# Tuning an antibody Fv against a flavin reductase family protein

The target is a flavin reductase family protein from Alphaproteobacteria. Its binding site combines helices, strands and loops, with nonpolar surfaces flanked by basic residues.

Target sequence: MAQVEIVCEPRFINSHSFRTTMSKFATGVAVLTSLHEGQRFGMTINSLTSVSLDPHQILVCLNQGSATGNAIRSSGRFAVNLLDRDQQDVARSFVGRDAKRFDCTACTTSVAGLPLVEGALAYLVCRVSDILPSGDHDIVIGDVVECWQRDGEPLVFYSGAYGSFESDALRLRACGTSA

Starting Fv: VH: EVQLVESGGGLVQPGGSLRLSCAASGFIFGDYYMNWVRQAPGKGLEWVGEIRTKPNDYTTHYAESVKGRFTISRDDSKNSLYLQMNSLKTEDTAVYYCAREEPDTNFWYDPDYDMNPWGQGTTVTVSS VL: DIVMTQTPLSLSVTPGQPASISCKSSQSVQSLSGKNLLNWVLQKPGQSPQRLIYEASNRSSGVPDRFSGSGSGTDFTLKISRVEAEDVGVYYCMQSLKGLTFGQGTKLEIK

This is the structural model for those sequences.
Amino acid sequence: MAQVEIVCEPRFINSHSFRTTMSKFATGVAVLTSLHEGQRFGMTINSLTSVSLDPHQILVCLNQGSATGNAIRSSGRFAVNLLDRDQQDVARSFVGRDAKRFDCTACTTSVAGLPLVEGALAYLVCRVSDILPSGDHDIVIGDVVECWQRDGEPLVFYSGAYGSFESDALRLRACGTSA
Amino acid sequence: EVQLVESGGGLVQPGGSLRLSCAASGFIFGDYYMNWVRQAPGKGLEWVGEIRTKPNDYTTHYAESVKGRFTISRDDSKNSLYLQMNSLKTEDTAVYYCAREEPDTNFWYDPDYDMNPWGQGTTVTVSS
Amino acid sequence: DIVMTQTPLSLSVTPGQPASISCKSSQSVQSLSGKNLLNWVLQKPGQSPQRLIYEASNRSSGVPDRFSGSGSGTDFTLKISRVEAEDVGVYYCMQSLKGLTFGQGTKLEIK
Repeated sequence: MAQVEIVCEPRFINSHSFRTTMSKFATGVAVLTSLHEGQRFGMTINSLTSVSLDPHQILVCLNQGSATGNAIRSSGRFAVNLLDRDQQDVARSFVGRDAKRFDCTACTTSVAGLPLVEGALAYLVCRVSDILPSGDHDIVIGDVVECWQRDGEPLVFYSGAYGSFESDALRLRACGTSA
Repeated sequence: EVQLVESGGGLVQPGGSLRLSCAASGFIFGDYYMNWVRQAPGKGLEWVGEIRTKPNDYTTHYAESVKGRFTISRDDSKNSLYLQMNSLKTEDTAVYYCAREEPDTNFWYDPDYDMNPWGQGTTVTVSS
Repeated sequence: DIVMTQTPLSLSVTPGQPASISCKSSQSVQSLSGKNLLNWVLQKPGQSPQRLIYEASNRSSGVPDRFSGSGSGTDFTLKISRVEAEDVGVYYCMQSLKGLTFGQGTKLEIK
């Protein structure tokens, strides 16, 4: 057996290396929504993390100065709409300048009046608990006050590409194994 | 690798027409707004116009200097961007570049952001 | 239309000395996601444009760390900590919020 030499790639921290490293962490895709002074706000994110089981808390991370982030700060409320595998077009409609956002995306409303994306796989309705600045982002911690979910496959983002995920439970059912 | 290659430049008389093409590779072309930029001899860079994506109804926008004379189009199935130039004037003489517009997203990652979004250019000369 | 104003329009720099270029926009170039959509582009003699900086402060791949961008909203700066002969060319700031509009360019030369 030939001697194996481990070749280490250079490990520099810069915007490129940070972004490419983070791309290896597969995420769901969500649309963050809020309402302030009768105006609807929304943006596509993948920075969702669960924080606490008691109280029920999540966080999202937003660039400081975003219009949706400012609306969340002012209103104290937001929703996280977890997208279904077939909602790539919705994800794209909340990205970029002059995106159509709500002009092409059907929504229902939460009990508190927040926009909820129709066809979403799940949603979490939150009251802001805290907003913590960190570098060029704000960490928004929310107390979950309403949630909903359905069966389906999530929209997934990995290495710059949209995709989907099949769980082992769904794979076992497809092979004739009862769940 | 992101790659943008312009073609179709040449010599044309005032009042004539010319169609430029830009072939894209190394990225999902249909996801990106695309732009034409030009540079007259000895001058700075000047925006010509943009075309958006299918979810934005392929909306186009133009610089005032070319409005009504130039038409931007795209064929996402061929990864191609086009510039139809009509009623050409001598002041349209320039090197024409296609350029990819970077998406404005709150994702942690986009390796394509680090790549040069400019093509190499194609030369259009409008003279008698 | 967003107007981009660069100063100075010309720089003559002794090798190894720093250089600084200012870019001011007529309105904020901050997007709905909170990013400053401000780019710095270098065109070396006889070459096509190449992007140096995107989102105000992020260096493109292969750009030396002597180049740095800063600023937000309407005021932006490109700095070169130590100018080298290969840095000769015309530097443009460019906003990408509404179309792509450019500053007038700053020609950098070596003394």

All structures here, and all verdicts on whether binding rises, falls or holds, are computed rather than measured. Binder residues carry H: or L: for the heavy or light chain, and target residues have no prefix. Numbering is sequential along each chain. Each mutant is built on and compared with the parent, the best design so far.

## 1. H:D104T and H:F107M

In CDR-H3, H:Asp104 makes a backbone hydrogen bond with Gly96, while H:Phe107 fills a pocket of Val29, Thr44, Ile45, Asn46, Phe157 and Tyr162. The predicted binding outcome, relative to the parent, is a large loss. The mutant cannot be placed reliably on the target, so contacts offer no explanation.

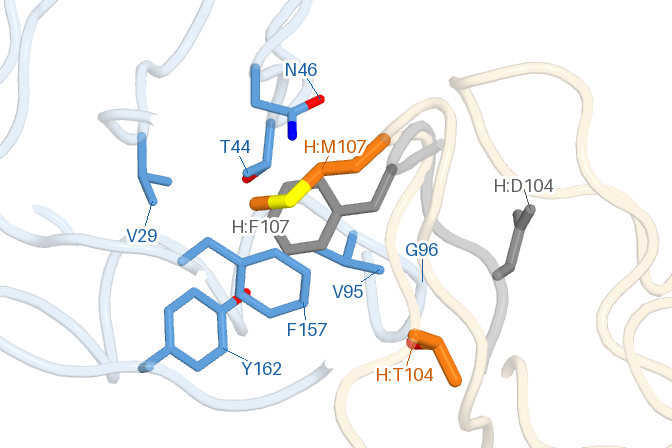
H:F107M and H:D104T near Gly96, Phe157 and Tyr162, with old side chains gray, new ones orange and target residues blue. In every panel, a dashed line is a polar contact in that particular model; only those that persist from model to model count as bonds in the text.

## 2. H:R52L

H:Arg52 in CDR-H2 forms a salt bridge with Asp98 but lies close to Arg97. Taken on its own, the mutation is predicted to favor binding, and this mutant becomes the parent. Leucine still rests against Asp98. Relieving repulsion from Arg97 probably outweighs losing the salt bridge.

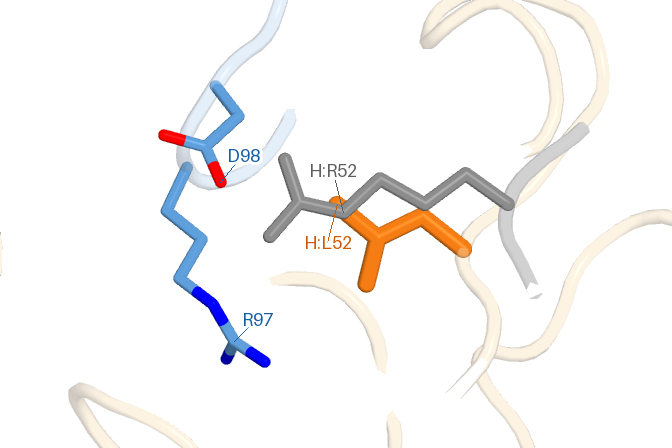
H:R52L beside Arg97 and Asp98.

## 3. H:P55A and L:S31L

H:Pro55 in CDR-H2 leans on Arg92, and L:Ser31 in CDR-L1 grazes Gly65. With both mutations, the Fv is expected to bind far less readily. Alanine only brushes Lys100, leucine meets Arg97, and hydrogen bonds to Gly96, His16 and Ser15 disappear elsewhere, suggesting a shift across the interface.

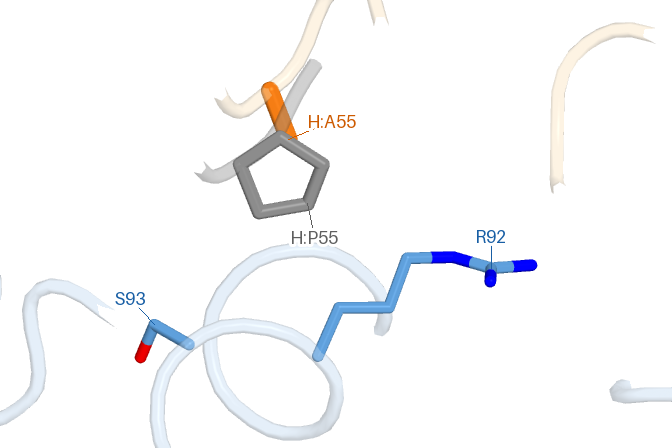
H:P55A with Arg92 and Ser93.

## 4. H:M115Q and L:L32D

H:Met115 in CDR-H3 has no lasting target contact, while L:Leu32 in CDR-L1 holds Ala67 through packing and a backbone hydrogen bond. Engineered into the parent, the pair tightens predicted binding and is carried forward. Contacts at both positions are unchanged and do not explain the gain. Aspartate may suit nearby Arg101, and H:Asp110 now meets Gly160.

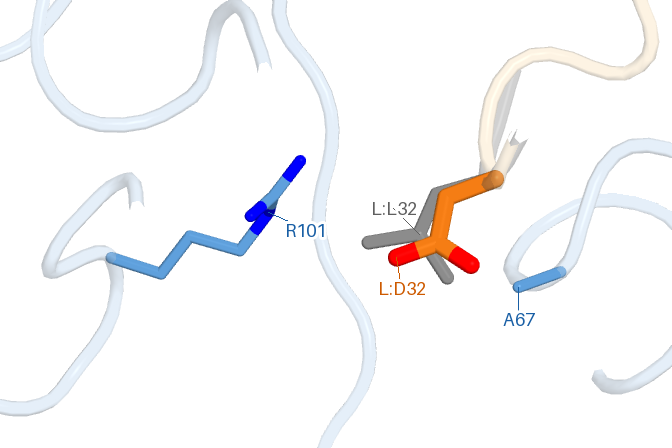
L:L32D with Ala67 and Arg101.

## 5. H:N106R, H:W108L and L:S33Q

In CDR-H3, H:Asn106 touches Met43 and hydrogen-bonds to the Cys61 backbone, and H:Trp108 rests on Phe18. L:Ser33 in CDR-L1 skims Met43, Asn63 and Ser66. The computed outcome is a loss of binding.

Arginine only grazes Thr44, leucine lies against Asn46, Phe157 and Tyr162, and glutamine makes glancing contacts. Losing asparagine's hydrogen bond may contribute.

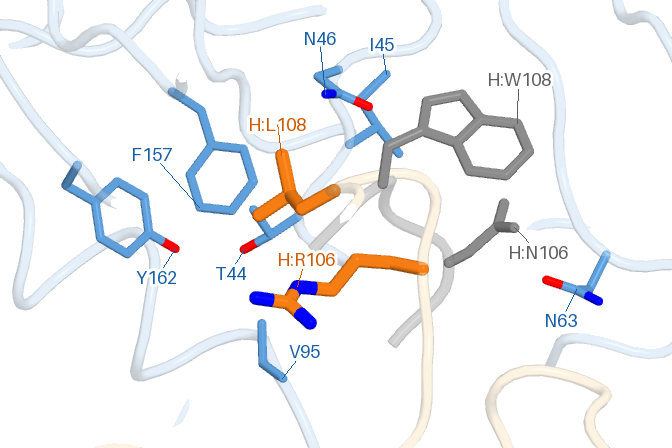
H:N106R and H:W108L among Thr44, Asn46, Phe157 and Tyr162.

## 6. H:N106Y and H:D114T

H:Asn106 engages Met43 and Cys61, while H:Asp114 in CDR-H3 hydrogen-bonds to His16. Taken together, the mutations are predicted to strongly disfavor binding. Tyrosine contacts Met43 and Thr44 without bonding to Cys61, and threonine loses hold of the target. The added packing seems a poor exchange for these polar contacts.

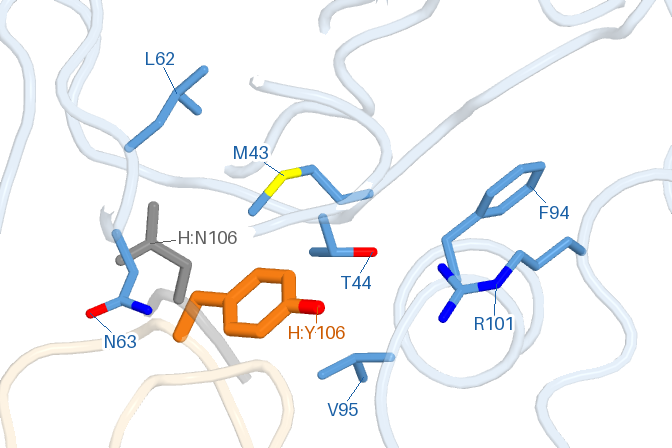
H:N106Y near Met43, Thr44 and Asn63.

## 7. H:F107L and H:D110I

H:Phe107 occupies its pocket, and H:Asp110, also in CDR-H3, touches Gly160. Carrying both mutations, the Fv is expected to bind more readily and becomes the parent.

Leucine keeps the pocket contacts, so an aromatic ring seems unnecessary. Isoleucine adds packing against Phe157 and a backbone hydrogen bond to Arg19, while H:Trp108 moves from Phe18 to Ser47, Cys61 and His137. An uncharged residue beside Phe157 may help the loop settle, though neither mutation is tested alone.

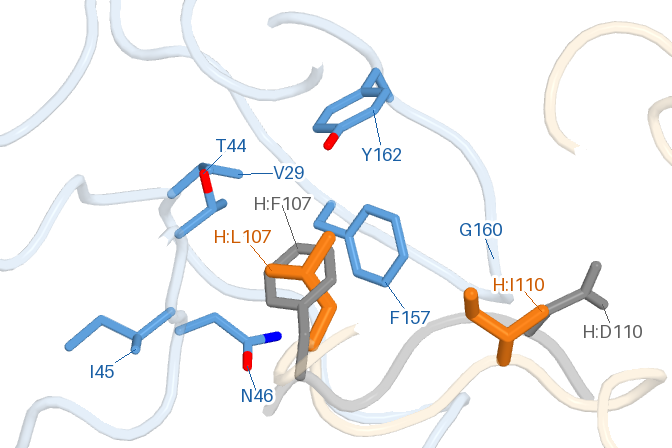
H:F107L and H:D110I with Ile45, Phe157, Gly160 and Tyr162.

## 8. H:P55A and H:D114S

H:Pro55 contacts Arg92, and H:Asp114 lies against His16 and Arg19. Introduced into the parent, these mutations loosen modelled binding. Alanine retains Arg92, and serine keeps the His16 hydrogen bond but leaves Arg19, as does H:Ile110. Losing an acid near Arg19, or proline's rigidity, could be responsible.

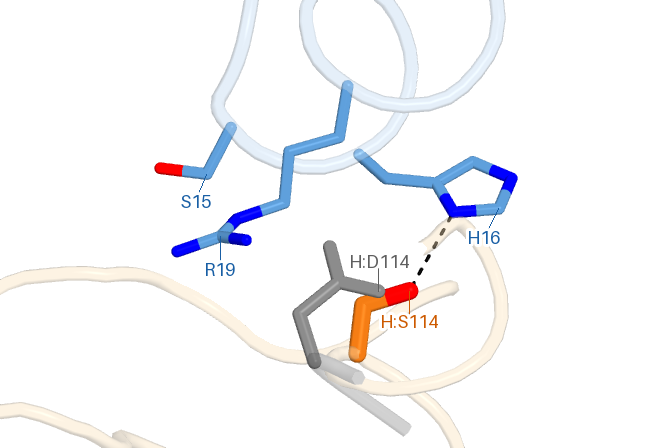
H:D114S beside Ser15, His16 and Arg19.

## 9. H:I110Q

H:Ile110 sits against Phe157 and Gly160, with its backbone bonded to Arg19. Against the parent, the predicted outcome is a wash, and isoleucine stays. Glutamine reproduces these contacts, suggesting that the position accepts a polar side chain that can still reach Phe157.

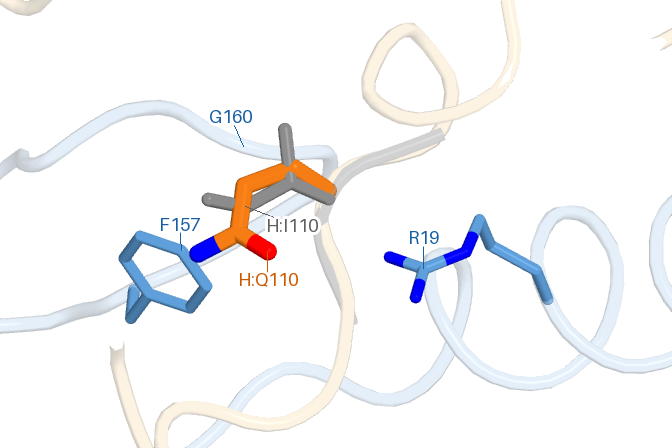
H:I110Q with Arg19, Phe157 and Gly160.

## 10. H:Y109V and L:Y54D

H:Tyr109 in CDR-H3 covers Phe18, Arg19 and Met22, and framework residue L:Tyr54 hydrogen-bonds to Arg19. As modelled, the pair strongly disfavors binding. Valine scarcely reaches Arg19, and aspartate makes no stable contact despite its complementary charge. Both are probably too short to engage this helix.

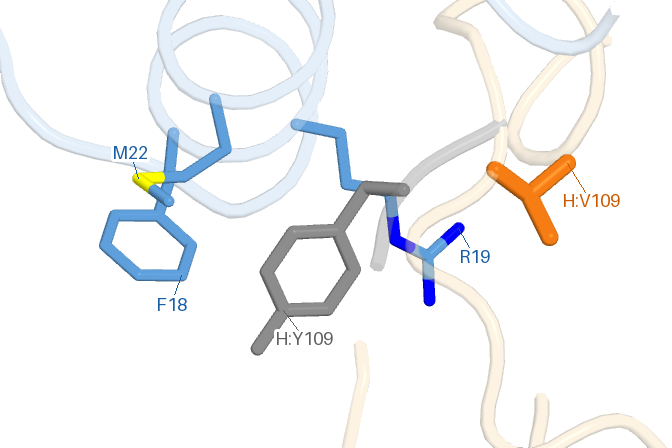
H:Y109V facing Phe18, Arg19 and Met22.

## 11. H:I110N, L:Q30K and L:S96T

H:Ile110 contacts Arg19, Phe157 and Gly160. L:Gln30 in CDR-L1 brushes Gln64 and Gly65, and L:Ser96 in CDR-L3 grazes Arg97. So mutated, the Fv is expected to bind less readily.

Asparagine bonds to the Gly160 backbone but gives up Phe157 and Arg19, which glutamine keeps in mutant 9. Lysine's contacts stay slight, and threonine gains a backbone bond to Arg97 as L:Leu97 loses one. Asparagine's shorter reach is one plausible cause.

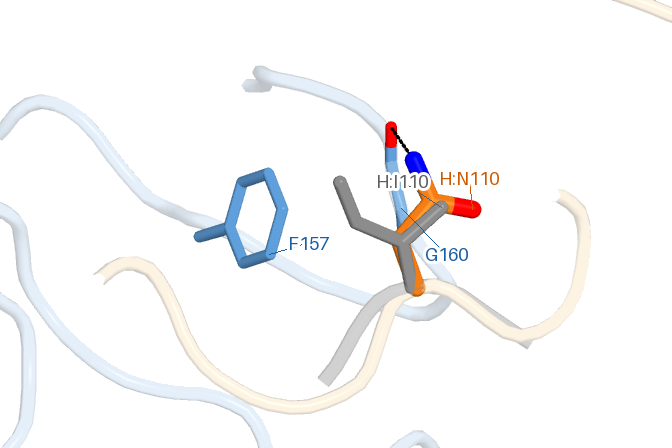
H:I110N beside Phe157 and Gly160.

## 12. H:L52H, H:L107V and H:P111A

H:Leu52 now lightly touches Arg97 and Asp98, H:Leu107 fills the pocket, and H:Pro111 in CDR-H3 nestles against Thr20, Ser23 and Ser159. Built into the parent, the trio weakens predicted binding.

Histidine remains peripheral, valine keeps only Thr44 and Phe157, and alanine makes faint contacts. The smaller CDR-H3 side chains probably leave the site underfilled.

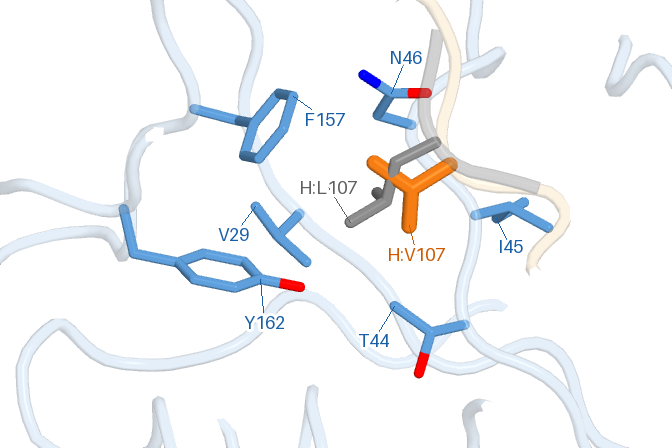
H:L107V among Thr44, Ile45, Asn46, Phe157 and Tyr162.

## 13. H:Y109F and L:S61A

H:Tyr109 lies along Phe18, Arg19 and Met22, and L:Ser61 in CDR-L2 touches His16. The computed outcome is essentially unchanged binding, so the parent stands. Phenylalanine meets Met22 and Ser23, and alanine retains His16. Neither hydroxyl appears essential.

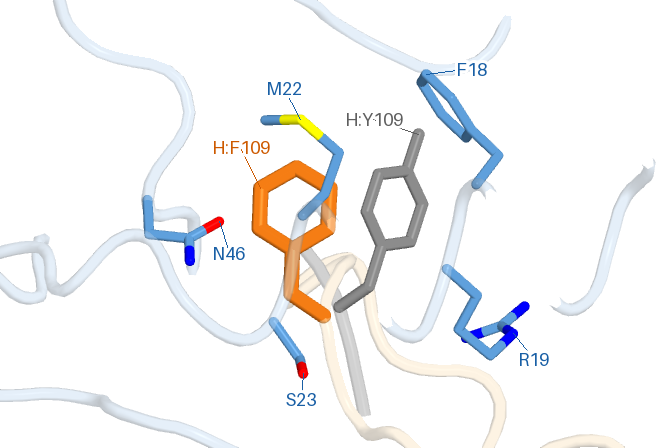
H:Y109F with Phe18, Arg19, Met22 and Ser23.

## 14. H:P111M and H:D114W

H:Pro111 contacts Thr20, Ser23 and Ser159, while H:Asp114 engages His16 and Arg19. Together, the mutations are predicted to disfavor binding sharply. Methionine finds no steady partner, tryptophan touches His16 without a hydrogen bond, and H:Ile110 releases Arg19 and Gly160. The bulkier residues may distort this stretch of the loop.

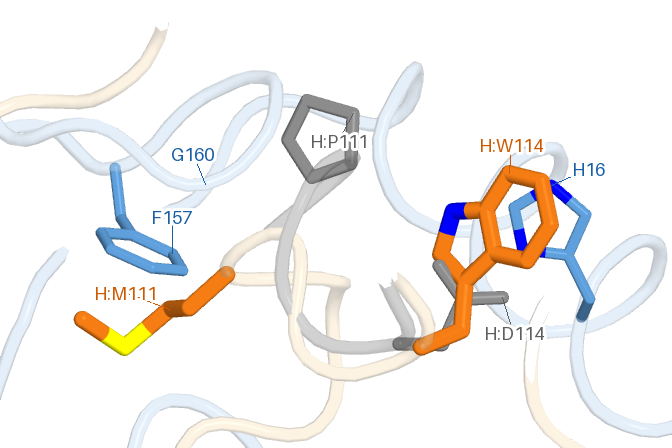
H:P111M and H:D114W near His16, Phe157 and Gly160, with the parent superposed on the mutant's pose.

## 15. H:I110Q and L:S33K

H:Ile110 meets Arg19, Phe157 and Gly160, and L:Ser33 skims Asn63 and Ser66. With these mutations, the Fv is expected to bind about as before, and neither is kept.

Glutamine again preserves the contacts. Lysine reaches Met43, Val95 and the Gly96 backbone, but its charge approaches Arg101, which may cancel the benefit.

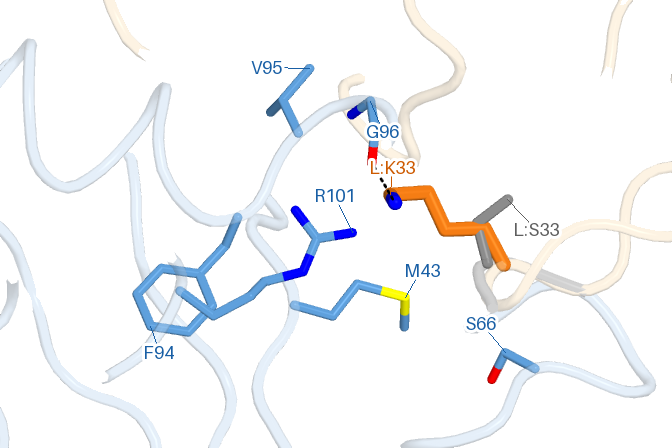
L:S33K among Met43, Val95, Gly96 and Arg101.

## 16. H:P111Y and L:D32Y

H:Pro111 rests on Thr20, Ser23 and Ser159, and L:Asp32 holds Ala67. Placed in the parent, the two tyrosines loosen computed binding.

L:Tyr32 adds hydrogen bonds to Gly42 and Thr68 and leans on Arg101. However, H:Tyr111 only grazes Val95, and H:Ile110 loses Arg19 and Gly160. Disturbing CDR-H3 probably costs more than the light chain gains.

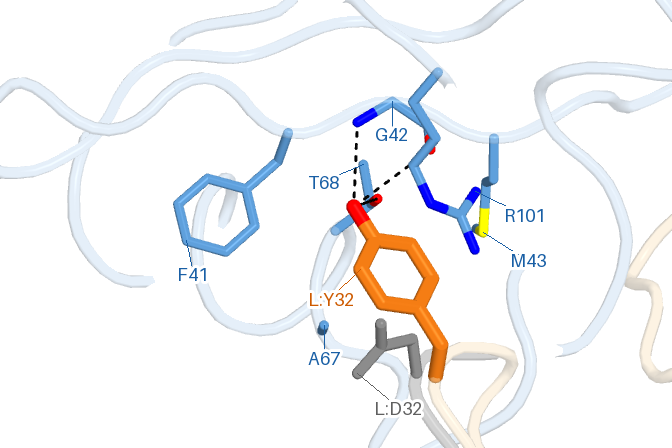
L:D32Y with Gly42, Ala67, Thr68 and Arg101.

## 17. H:G30I, H:Y33F and H:W108K

In CDR-H1, H:Gly30 has no stable contact and H:Tyr33 lies against Arg97, bonding to its backbone. H:Trp108 touches Ser47, Cys61 and His137, with its backbone bonded to Asn46. The predicted outcome is a gain in binding, and all three mutations are kept.

Isoleucine brushes Arg92, and phenylalanine retains the Arg97 packing. Lysine keeps the Asn46 bond and adds one to His137, while leaving Ser47 and Cys61. That polar partnership may help, but its share cannot be separated.

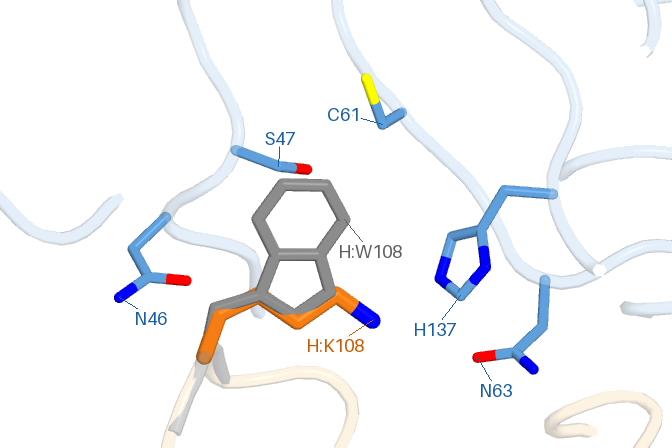
H:W108K with Asn46, Ser47, Cys61 and His137.

## The best design and what the target wants

Mutant 17 is the best overall, with predicted binding far better than the start. It carries H:G30I, H:Y33F, H:R52L, H:F107L, H:W108K, H:D110I, H:M115Q and L:L32D.

Final Fv: VH: EVQLVESGGGLVQPGGSLRLSCAASGFIFIDYFMNWVRQAPGKGLEWVGEILTKPNDYTTHYAESVKGRFTISRDDSKNSLYLQMNSLKTEDTAVYYCAREEPDTNLKYIPDYDQNPWGQGTTVTVSS VL: DIVMTQTPLSLSVTPGQPASISCKSSQSVQSDSGKNLLNWVLQKPGQSPQRLIYEASNRSSGVPDRFSGSGSGTDFTLKISRVEAEDVGVYYCMQSLKGLTFGQGTKLEIK

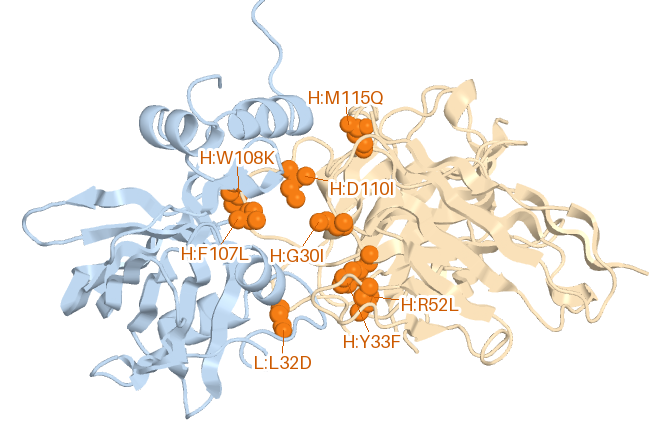
The final complex, with the target pale blue, the binder pale orange and side chains that differ from the start as orange spheres.

The predictions favor an interface carried by CDR-H3, though most preferences are inferred from combined mutations. They point to a nonpolar side chain of leucine's reach at H:107 against Phe157 and Tyr162, flanked by asparagine at H:106 and lysine at H:108. Along the Arg19 helix, they favor an aromatic ring at H:109, an uncharged residue such as isoleucine or glutamine at H:110, proline at H:111 and aspartate at H:114, supported by L:Tyr54.

Around this core, acids match the basic rim: H:Asp31 pairs with Arg92, H:Glu50 and H:Glu101 with Arg97, and H:Asp57 with Lys100. The predictions argue against positive charge at H:52, bulky residues at H:106, shortening the side chains that meet the pocket or helix to valine, and replacing H:Pro111 or H:Asp114. Extra peripheral contacts do not by themselves ensure better predicted binding.